# A nanobody against the strands and loops of YaaA

The site considered here on YaaA, an S4 domain-containing protein from Bacilli, poses a problem of mixed chemistry. Its strands present aliphatic side chains next to lysines, while the neighboring loops expose prolines, a tyrosine and bare glycine backbone. A binder has to cover the nonpolar surface without leaving polar groups cut off from both water and a partner.

Target sequence, which may be one domain of the protein: MADTVKINSEYVTLGQFLQMVDVVSTGGMAKAFLSEHPIYINGEQDNRRGRKLRNGDIVLIPGKGKLKIEQD

Starting nanobody: QVQLQESGGGLVQAGGSLRLSCAASGFLSGINLTGWYRQAPGKEREFVAAIWDDGDTSYADSVKGRFTISRDNAKNTVYLQMNSLKPEDTAVYYCAAMRMIGRRVYPYWGQGTQVTVSS

Structure prediction before any mutation:
């Protein structure tokens, strides 16, 4: 069962998401993480810190696992 | 090591249907998702659909409602049912599987199968 992460906005960026799920503590650490680890969104690699994540998106984060976005 | 073999491609008239198959063999434990990607001449490869290890599915907006991804675990085969085909669906379709081990994600690709939709 994939963990679900609730957002209260239309989207969050990938950089914000990494902080929300405690993969990194700061934006600078998000940048470093994304430079070293591939992120898959809905099956497509996309490491852009500004990539918008919306309701229904599924993110595979190396070391963390699969997380599904739900907008409340 | 994971080996993927696509089949089911071909020539079809617009409005028609095809079903692609992706048979997997080798060491299949721990695969997080299996998906379909396509590349048309002169374009970058694009995501089409994926089925996740827990049965969740993801679709590109351009195929949502027309394509259905499914899996037969007994046969280690993932299918892509393509309905209402359009000329812009013409591409080489690739199957890929992804396995996360620690902080690394390892992709495994098939050789591709041609789908041609004539108007």
């Amino acid at each position: 069962m994939a963990d679900t992460v609730k957002i209260n906005s239309e989207y969050v960026t990938l950089g914000q998401f990494l902080q929300m799920v405690d993969v990194v503590s700061t934006g600078g650490m998000a940048k470093a993480f994304l430079s070293e680890h591939p992120i898959y969104i809905n099956g497509e690699q996309d490491n852009r810190r500004g990539r918008k994540l919306r309701n229904g998106d599924i993110v595979l984060i190396p070391g963390k696992g699969k997380l599904k976005i739900e907008q409340d | 090591q994971v080996q993927l073999q696509e089949s089911g491609g071909g020539l079809v008239q617009a409005g028609g249907s095809l079903r692609l198959s992706c048979a997997a063999s080798g060491f299949l434990s721990g695969i997080n998702l299996t998906g379909w990607y396509r590349q048309a001449p002169g374009k970058e490869r694009e995501f089409v659909a994926a089925i996740w290890d827990d049965g969740d599915t993801s679709y590109a907006d351009s195929v949502k409602g027309r394509f259905t991804i499914s899996r037969d675990n007994a046969k280690n085969t993932v299918y892509l049912q393509m309905n209402s085909l359009k000329p812009e669906d013409t591409a080489v379709y690739y199957c890929a599987a992804m396995r996360m081990i620690g902080r690394r994600v390892y992709p495994y690709w098939g050789q591709g199968t041609q789908v041609t939709v004539s108007s």

All the structures described, and every gain, loss or lack of change, are estimated by computation rather than measured. Numbering is sequential along each chain and follows no antibody scheme.

In the starting model, the nanobody's framework residues Y37 and F47 meet the target loop around G43. CDR2 lies across target I58, L60 and K66, CDR1 reaches L60, and CDR3 covers Y40 and P62. Each trial mutates the working design, meaning the best so far, and is compared with it.

## CDR3 over target Y40 and P62

Trial 1, M100W/V105D in CDR3, is predicted to bind worse. Binder M100 originally rests against target P62 and G65, and binder V105 against target Y40, L60 and P62. The variant cannot be placed reliably, so its new contacts are unknown. A carboxylate on that largely nonpolar patch could be costly, as could a bulky indole nearby, but the two effects cannot be separated.

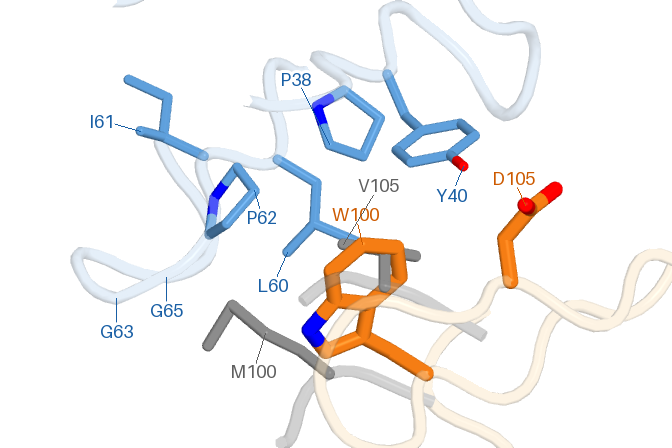
M100W/V105D near target Y40, L60, P62 and G65, with old side chains in gray, new ones in orange and target residues in blue. Each close-up shows one of several predicted models, with close polar atoms joined by dashes; only those that persist from model to model count as bonds in the text.

In trial 2, the CDR3 mutation M98I is predicted to be beneficial. Isoleucine leans on target Y40 just as methionine does, and binder V105 gains a contact with target P38. The branched, less flexible side chain may help settle the loop against the tyrosine ring. M98I enters the working design.

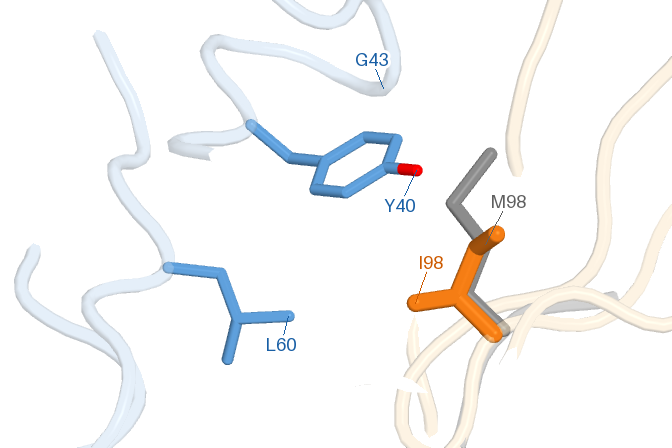
M98I with target Y40, G43 and L60.

## CDR1 and CDR2 along the strands

L33M in CDR1, trial 3, is expected to reduce affinity. The leucine only grazes target G43 and L60. Methionine makes fuller contact with G43, but the adjacent binder residue N32 comes away from L60. In this setting, accommodating the longer side chain seems to cost more than it returns, and leucine stays.

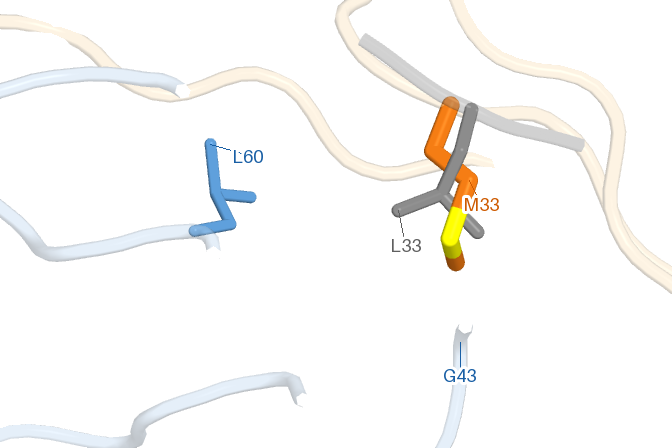
L33M beside target G43 and L60.

The calculation disfavors trial 4, D56S in CDR2. In the working design, the aspartate lies against target I58 and forms salt bridges with K66 and K68. Serine is uncharged and hardly reaches I58. Binder D53 takes up a salt bridge with target K66, apparently without making up the loss.

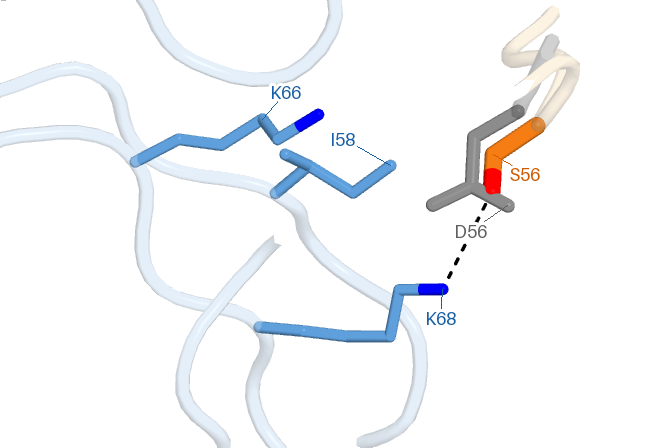
D56S facing target I58, K66 and K68.

Trial 5 makes D56F at the same position and is expected to hurt. Phenylalanine maintains contact with target I58 but cannot form the salt bridges, and binder D53 again pairs with K66. Taken with the serine result, this suggests that covering I58 is insufficient and that the negative charge matters.

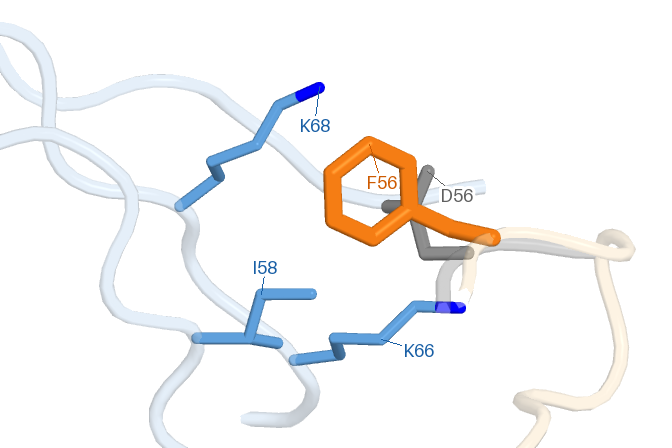
D56F with target I58, K66 and K68.

Trial 6, S58Y further along CDR2, is predicted to be strongly deleterious. The serine sits against target N42, and tyrosine keeps that contact while adding a hydrogen bond to it. The contacts therefore do not explain the result. There may simply be too little room for an aromatic ring.

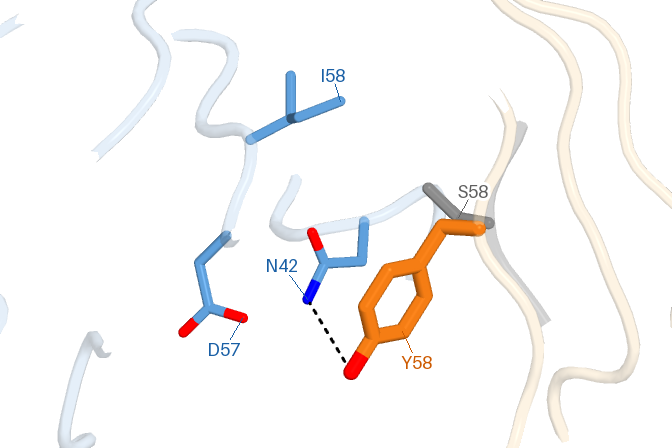
S58Y near target N42, D57 and I58.

## The lysine patch and the CDR3 loop

For trial 7, D56E/R103G, the predicted effect is neutral. In CDR2, glutamate retains the contact with target I58 and the salt bridge to K68, leaving K66 to binder D53. In CDR3, the arginine's contacts with target H37 and G63 give way to a backbone hydrogen bond between the new glycine and G63. Binder G102 loses its own bond to G63, while binder M100 and V105 let go of target L60 and P38, respectively. This fits a preference for an acid at position 56, although the mutations could be offsetting each other. Neither is kept.

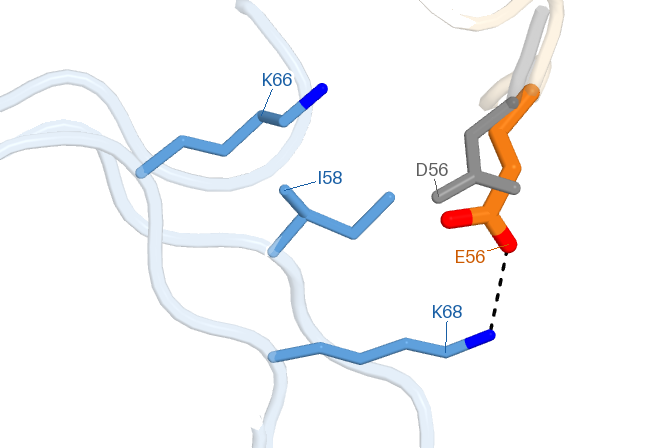
D56E alongside target I58, K66 and K68.

With M100F in CDR3, trial 8 is predicted to bind much worse. Methionine spans target L60 and P62, whereas phenylalanine holds only L60, and binder N32 loses its contact with that leucine. Both side chains are hydrophobic, so shape is the likely issue: a flexible chain can follow a surface that a rigid ring cannot.

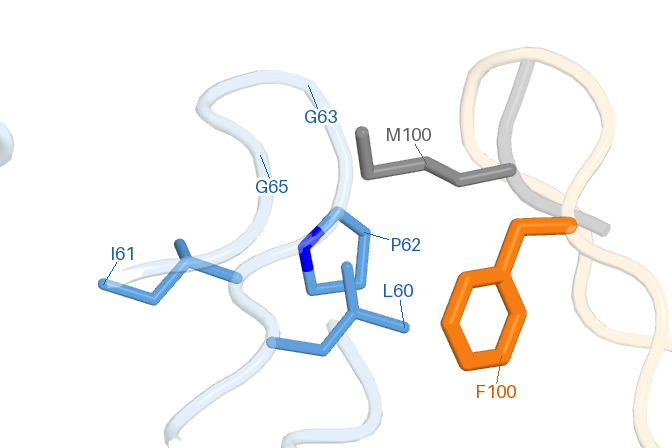
M100F against target L60, I61, P62, G63 and G65.

Trial 9, V105T in CDR3, is expected to leave affinity about unchanged. Valine fits against target P38, Y40 and P62, while the similarly shaped but more polar threonine only brushes them. Binder R103 gains a hydrogen bond to target H37, involving backbone, which may compensate for the looser fit. The working design retains valine.

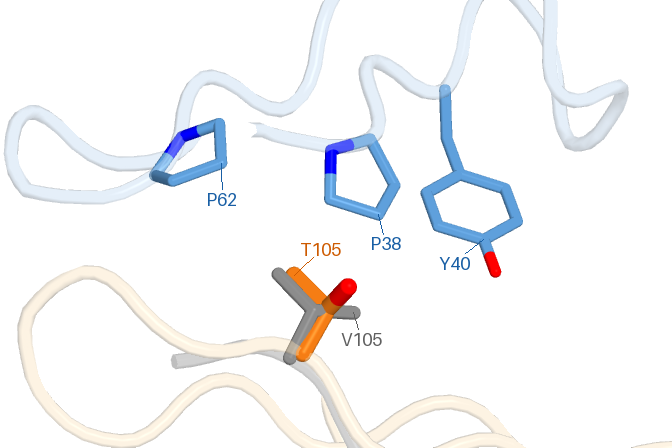
V105T among target P38, Y40 and P62.

## Around target G43 and Y40

Trial 10 combines W52Y in CDR2 with P107E in CDR3 and is expected to enhance affinity. The tryptophan covers target N42, I58, L60 and K66. Tyrosine keeps I58 and K66 and makes a hydrogen bond to the G43 backbone. At binder position 107, a proline that scarcely meets target Y40 becomes a glutamate hydrogen-bonded to it.

The surroundings adjust as well. Binder L33 now contacts target L60, binder M100 reaches target Y40, and binder R103 meets F33 on a target helix, although binder D56 gives up its salt bridge to K68. Supplying partners for polar groups beside a hydrophobic patch plausibly helps, but neither mutation can be credited alone. Both join M98I in the working design.

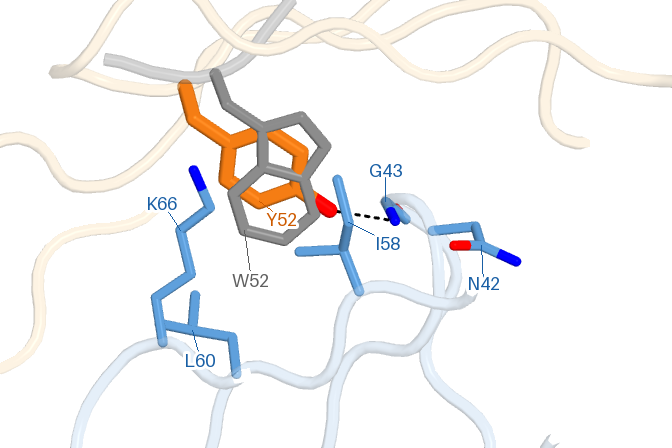
W52Y with target N42, G43, I58, L60 and K66.

L33G/Y52T, spanning CDR1 and CDR2 in trial 11, is heavily disfavored by the calculation. It removes the leucine that touches target L60, along with the tyrosine that links G43 to I58 and K66. No dependable model of the complex emerges. Shrinking both side chains probably leaves a gap in the interface, though their shares of the loss are unknown.

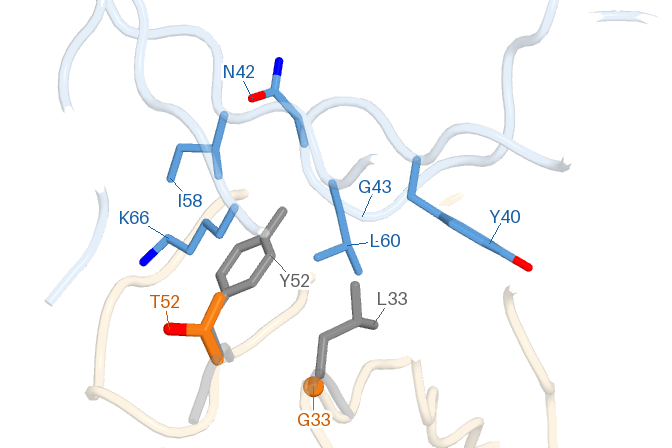
L33G/Y52T laid onto the earlier design's pose, with target Y40, N42, G43, I58, L60 and K66.

Trial 12, L33I/V105I, is expected to reduce affinity sharply. In CDR1, isoleucine keeps target L60 and adds G43; in CDR3, it meets the same P38, Y40 and P62 as valine. The losses lie elsewhere: binder M100 parts from target Y40 and I61, and binder R103 trades target F33 for P62. Even conservative changes in branching and volume may displace CDR3, but which mutation does so is unresolved.

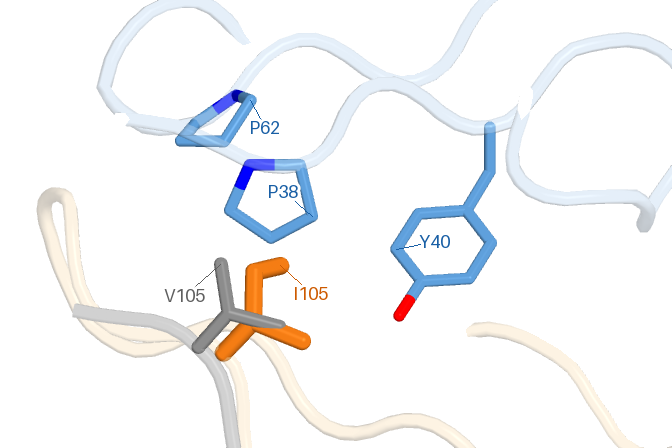
V105I beside target P38, Y40 and P62.

## CDR2 and the base of CDR3

In trial 13, D56L is predicted to be deleterious. Leucine preserves this CDR2 position's contact with target I58 but loses both the contact and the salt bridge with K66. Binder D53 pairs with that lysine instead, and binder L33 slips off target L60. As with serine and phenylalanine, the missing charge is the simplest explanation.

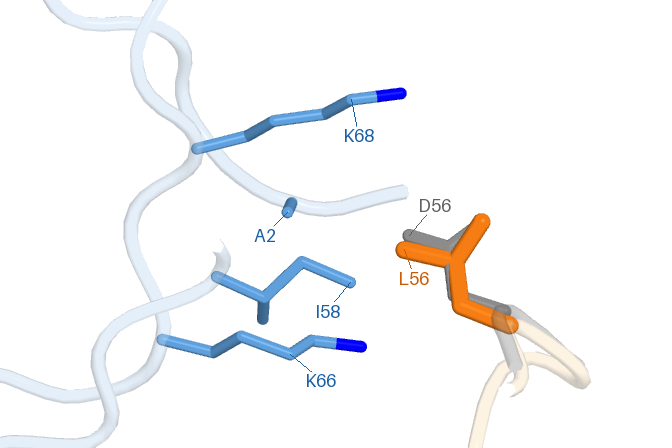
D56L near target A2, I58, K66 and K68.

Much worse binding is predicted for trial 14, Y52N in CDR2. The tyrosine lies along target I58 and K66 while bonding to the G43 backbone, and the variant's placement is too uncertain to assign contacts. Asparagine can form hydrogen bonds, but presumably lacks the reach and nonpolar surface needed here. As a single mutation, it isolates the importance of position 52.

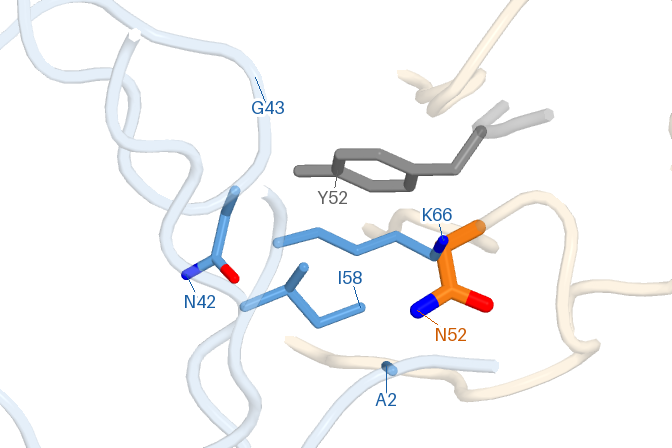
Y52N with target N42, G43, I58 and K66.

Trial 15 shortens the acid at the base of CDR3 with E107D and is predicted to be neutral. Aspartate loses the hydrogen bond to target Y40 and finds no lasting partner on the target, and binder V105 also loses Y40. The glutamate's bond thus seems to contribute little, perhaps because water competes for it. That points indirectly toward W52Y as the more useful mutation in trial 10. E107 stays.

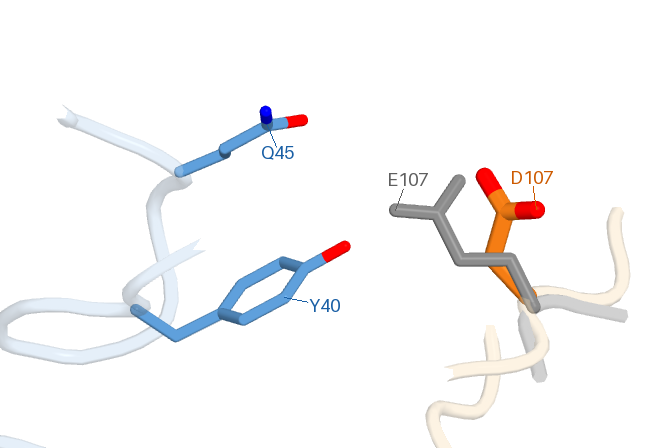
E107D near target Y40 and Q45.

## CDR1 and the tip of CDR3

Trial 16 applies L33M to the present working design and is favored by the calculation. This CDR1 side chain exchanges target L60 for G43, and binder D54 settles against target K66. The same mutation is disfavored in trial 3, but the background now includes W52Y/P107E, and binder N32 keeps its contact with L60. Possibly the smaller ring at position 52 leaves room for methionine. A mutation's value can evidently depend on the rest of the design. L33M is carried forward.

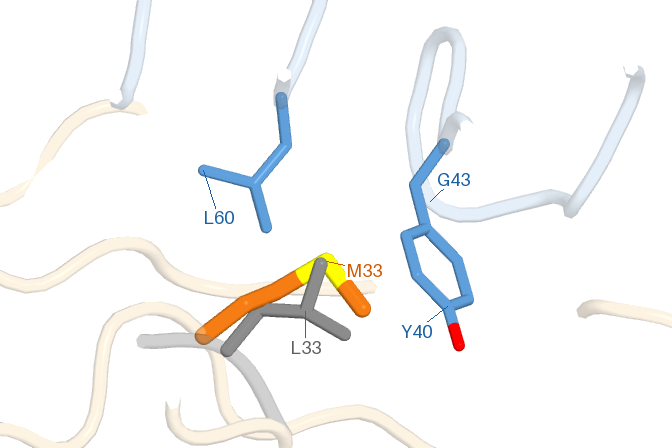
L33M with target Y40, G43 and L60.

Little change in affinity is expected from trial 17, R103I in CDR3. Isoleucine keeps the arginine's contacts with target F33, H37 and P62 but cannot make its hydrogen bond to the V23 backbone. Binder Y37 and E107 gain close contacts with target G43 and Y40, respectively, while binder N32 leaves L60. Much of the arginine's contribution may come from covering surface rather than from charge. The mutation is not kept.

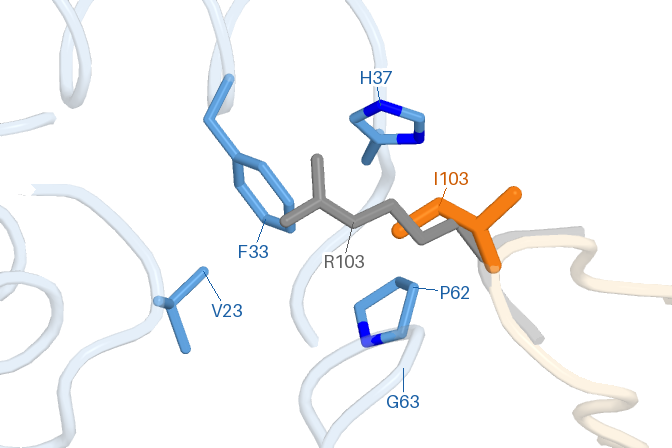
R103I among target V23, F33, H37, P62 and G63.

## CDR1 and CDR2 around target K66

Trial 18, Y52N/D54E in CDR2, is expected to hurt badly. It replaces the tyrosine bonded to target G43 and lengthens an aspartate that forms a salt bridge with target K66. The modelled complex is too uncertain to interpret. Y52N alone is strongly disfavored in trial 14 and could account for this result, so little can be said about D54E.

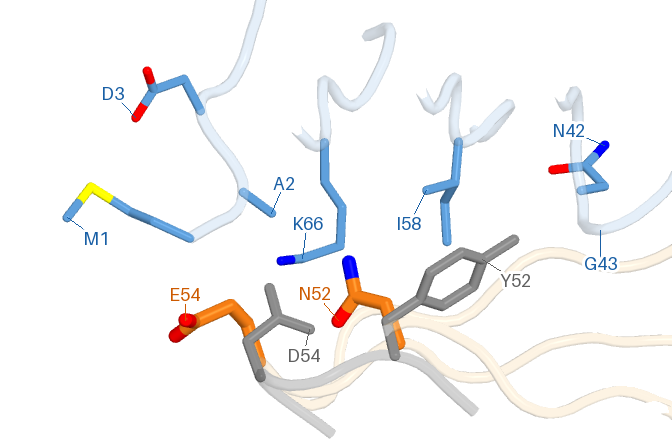
Y52N/D54E near target N42, G43, I58 and K66.

N32W/D56Y, in trial 19, is predicted to bind far worse. In CDR1, tryptophan extends the asparagine's contact with target L60 to G65 and K66. In CDR2, tyrosine touches target I58 and K68 but forfeits the salt bridge to K66, which binder D53 takes up. Binder D54 no longer lies snugly against K66, and binder M100 loses target Y40. The lost charge fits the other results at position 56, and crowding by the large rings may add to the cost.

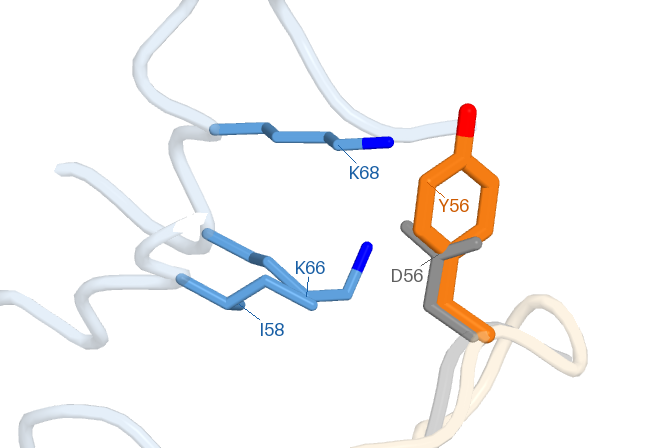
D56Y facing target I58, K66 and K68.

## The assembled interface

The best design carries L33M/W52Y/M98I/P107E. It is predicted to bind far better than the starting nanobody, and its interface is modelled with confidence.

Final sequence: QVQLQESGGGLVQAGGSLRLSCAASGFLSGINMTGWYRQAPGKEREFVAAIYDDGDTSYADSVKGRFTISRDNAKNTVYLQMNSLKPEDTAVYYCAAIRMIGRRVYEYWGQGTQVTVSS

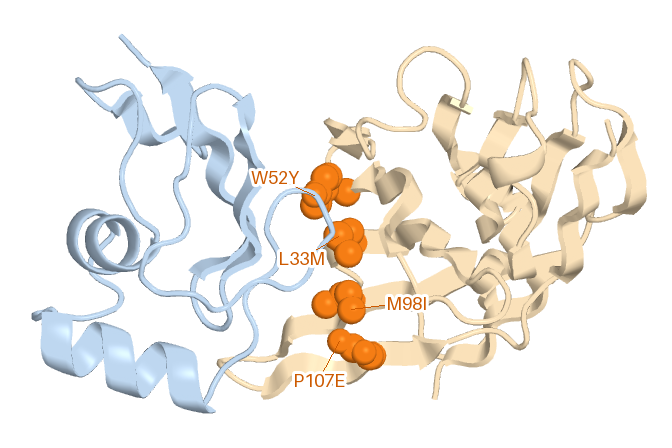
The whole final complex, with the target in pale blue, the binder in pale orange and the side chains that differ from the start as orange spheres.

The predictions favor a binder that covers the target's nonpolar surface closely while pairing with its backbone and lysines. In CDR2, that means tyrosine at position 52, long enough to lie on target I58 and K66 and bond to G43. It also means an acid at 56, supported by binder D54, facing target K66, and a small serine at 58 beside target N42. In CDR1, methionine at 33 is favored against target G43, but only in the background containing W52Y/P107E. Framework Y37 and F47 also meet that loop, though neither is varied.

In CDR3, the predictions favor aliphatic or flexible hydrophobic side chains over target Y40, L60 and P62: isoleucine at 98, methionine at 100 and something the size of valine at 105, where threonine is tolerated. Positions 103 and 107 appear more permissive, accepting isoleucine and aspartate, respectively.

The calculations argue against short polar residues at binder position 52, uncharged residues at 56, and aromatic rings at 58 or 100. Charge or extra bulk at 105 is also suspect, although it is tested only alongside other mutations. An added contact is not enough to improve predicted binding here, because the new side chain must also fit among its neighbors.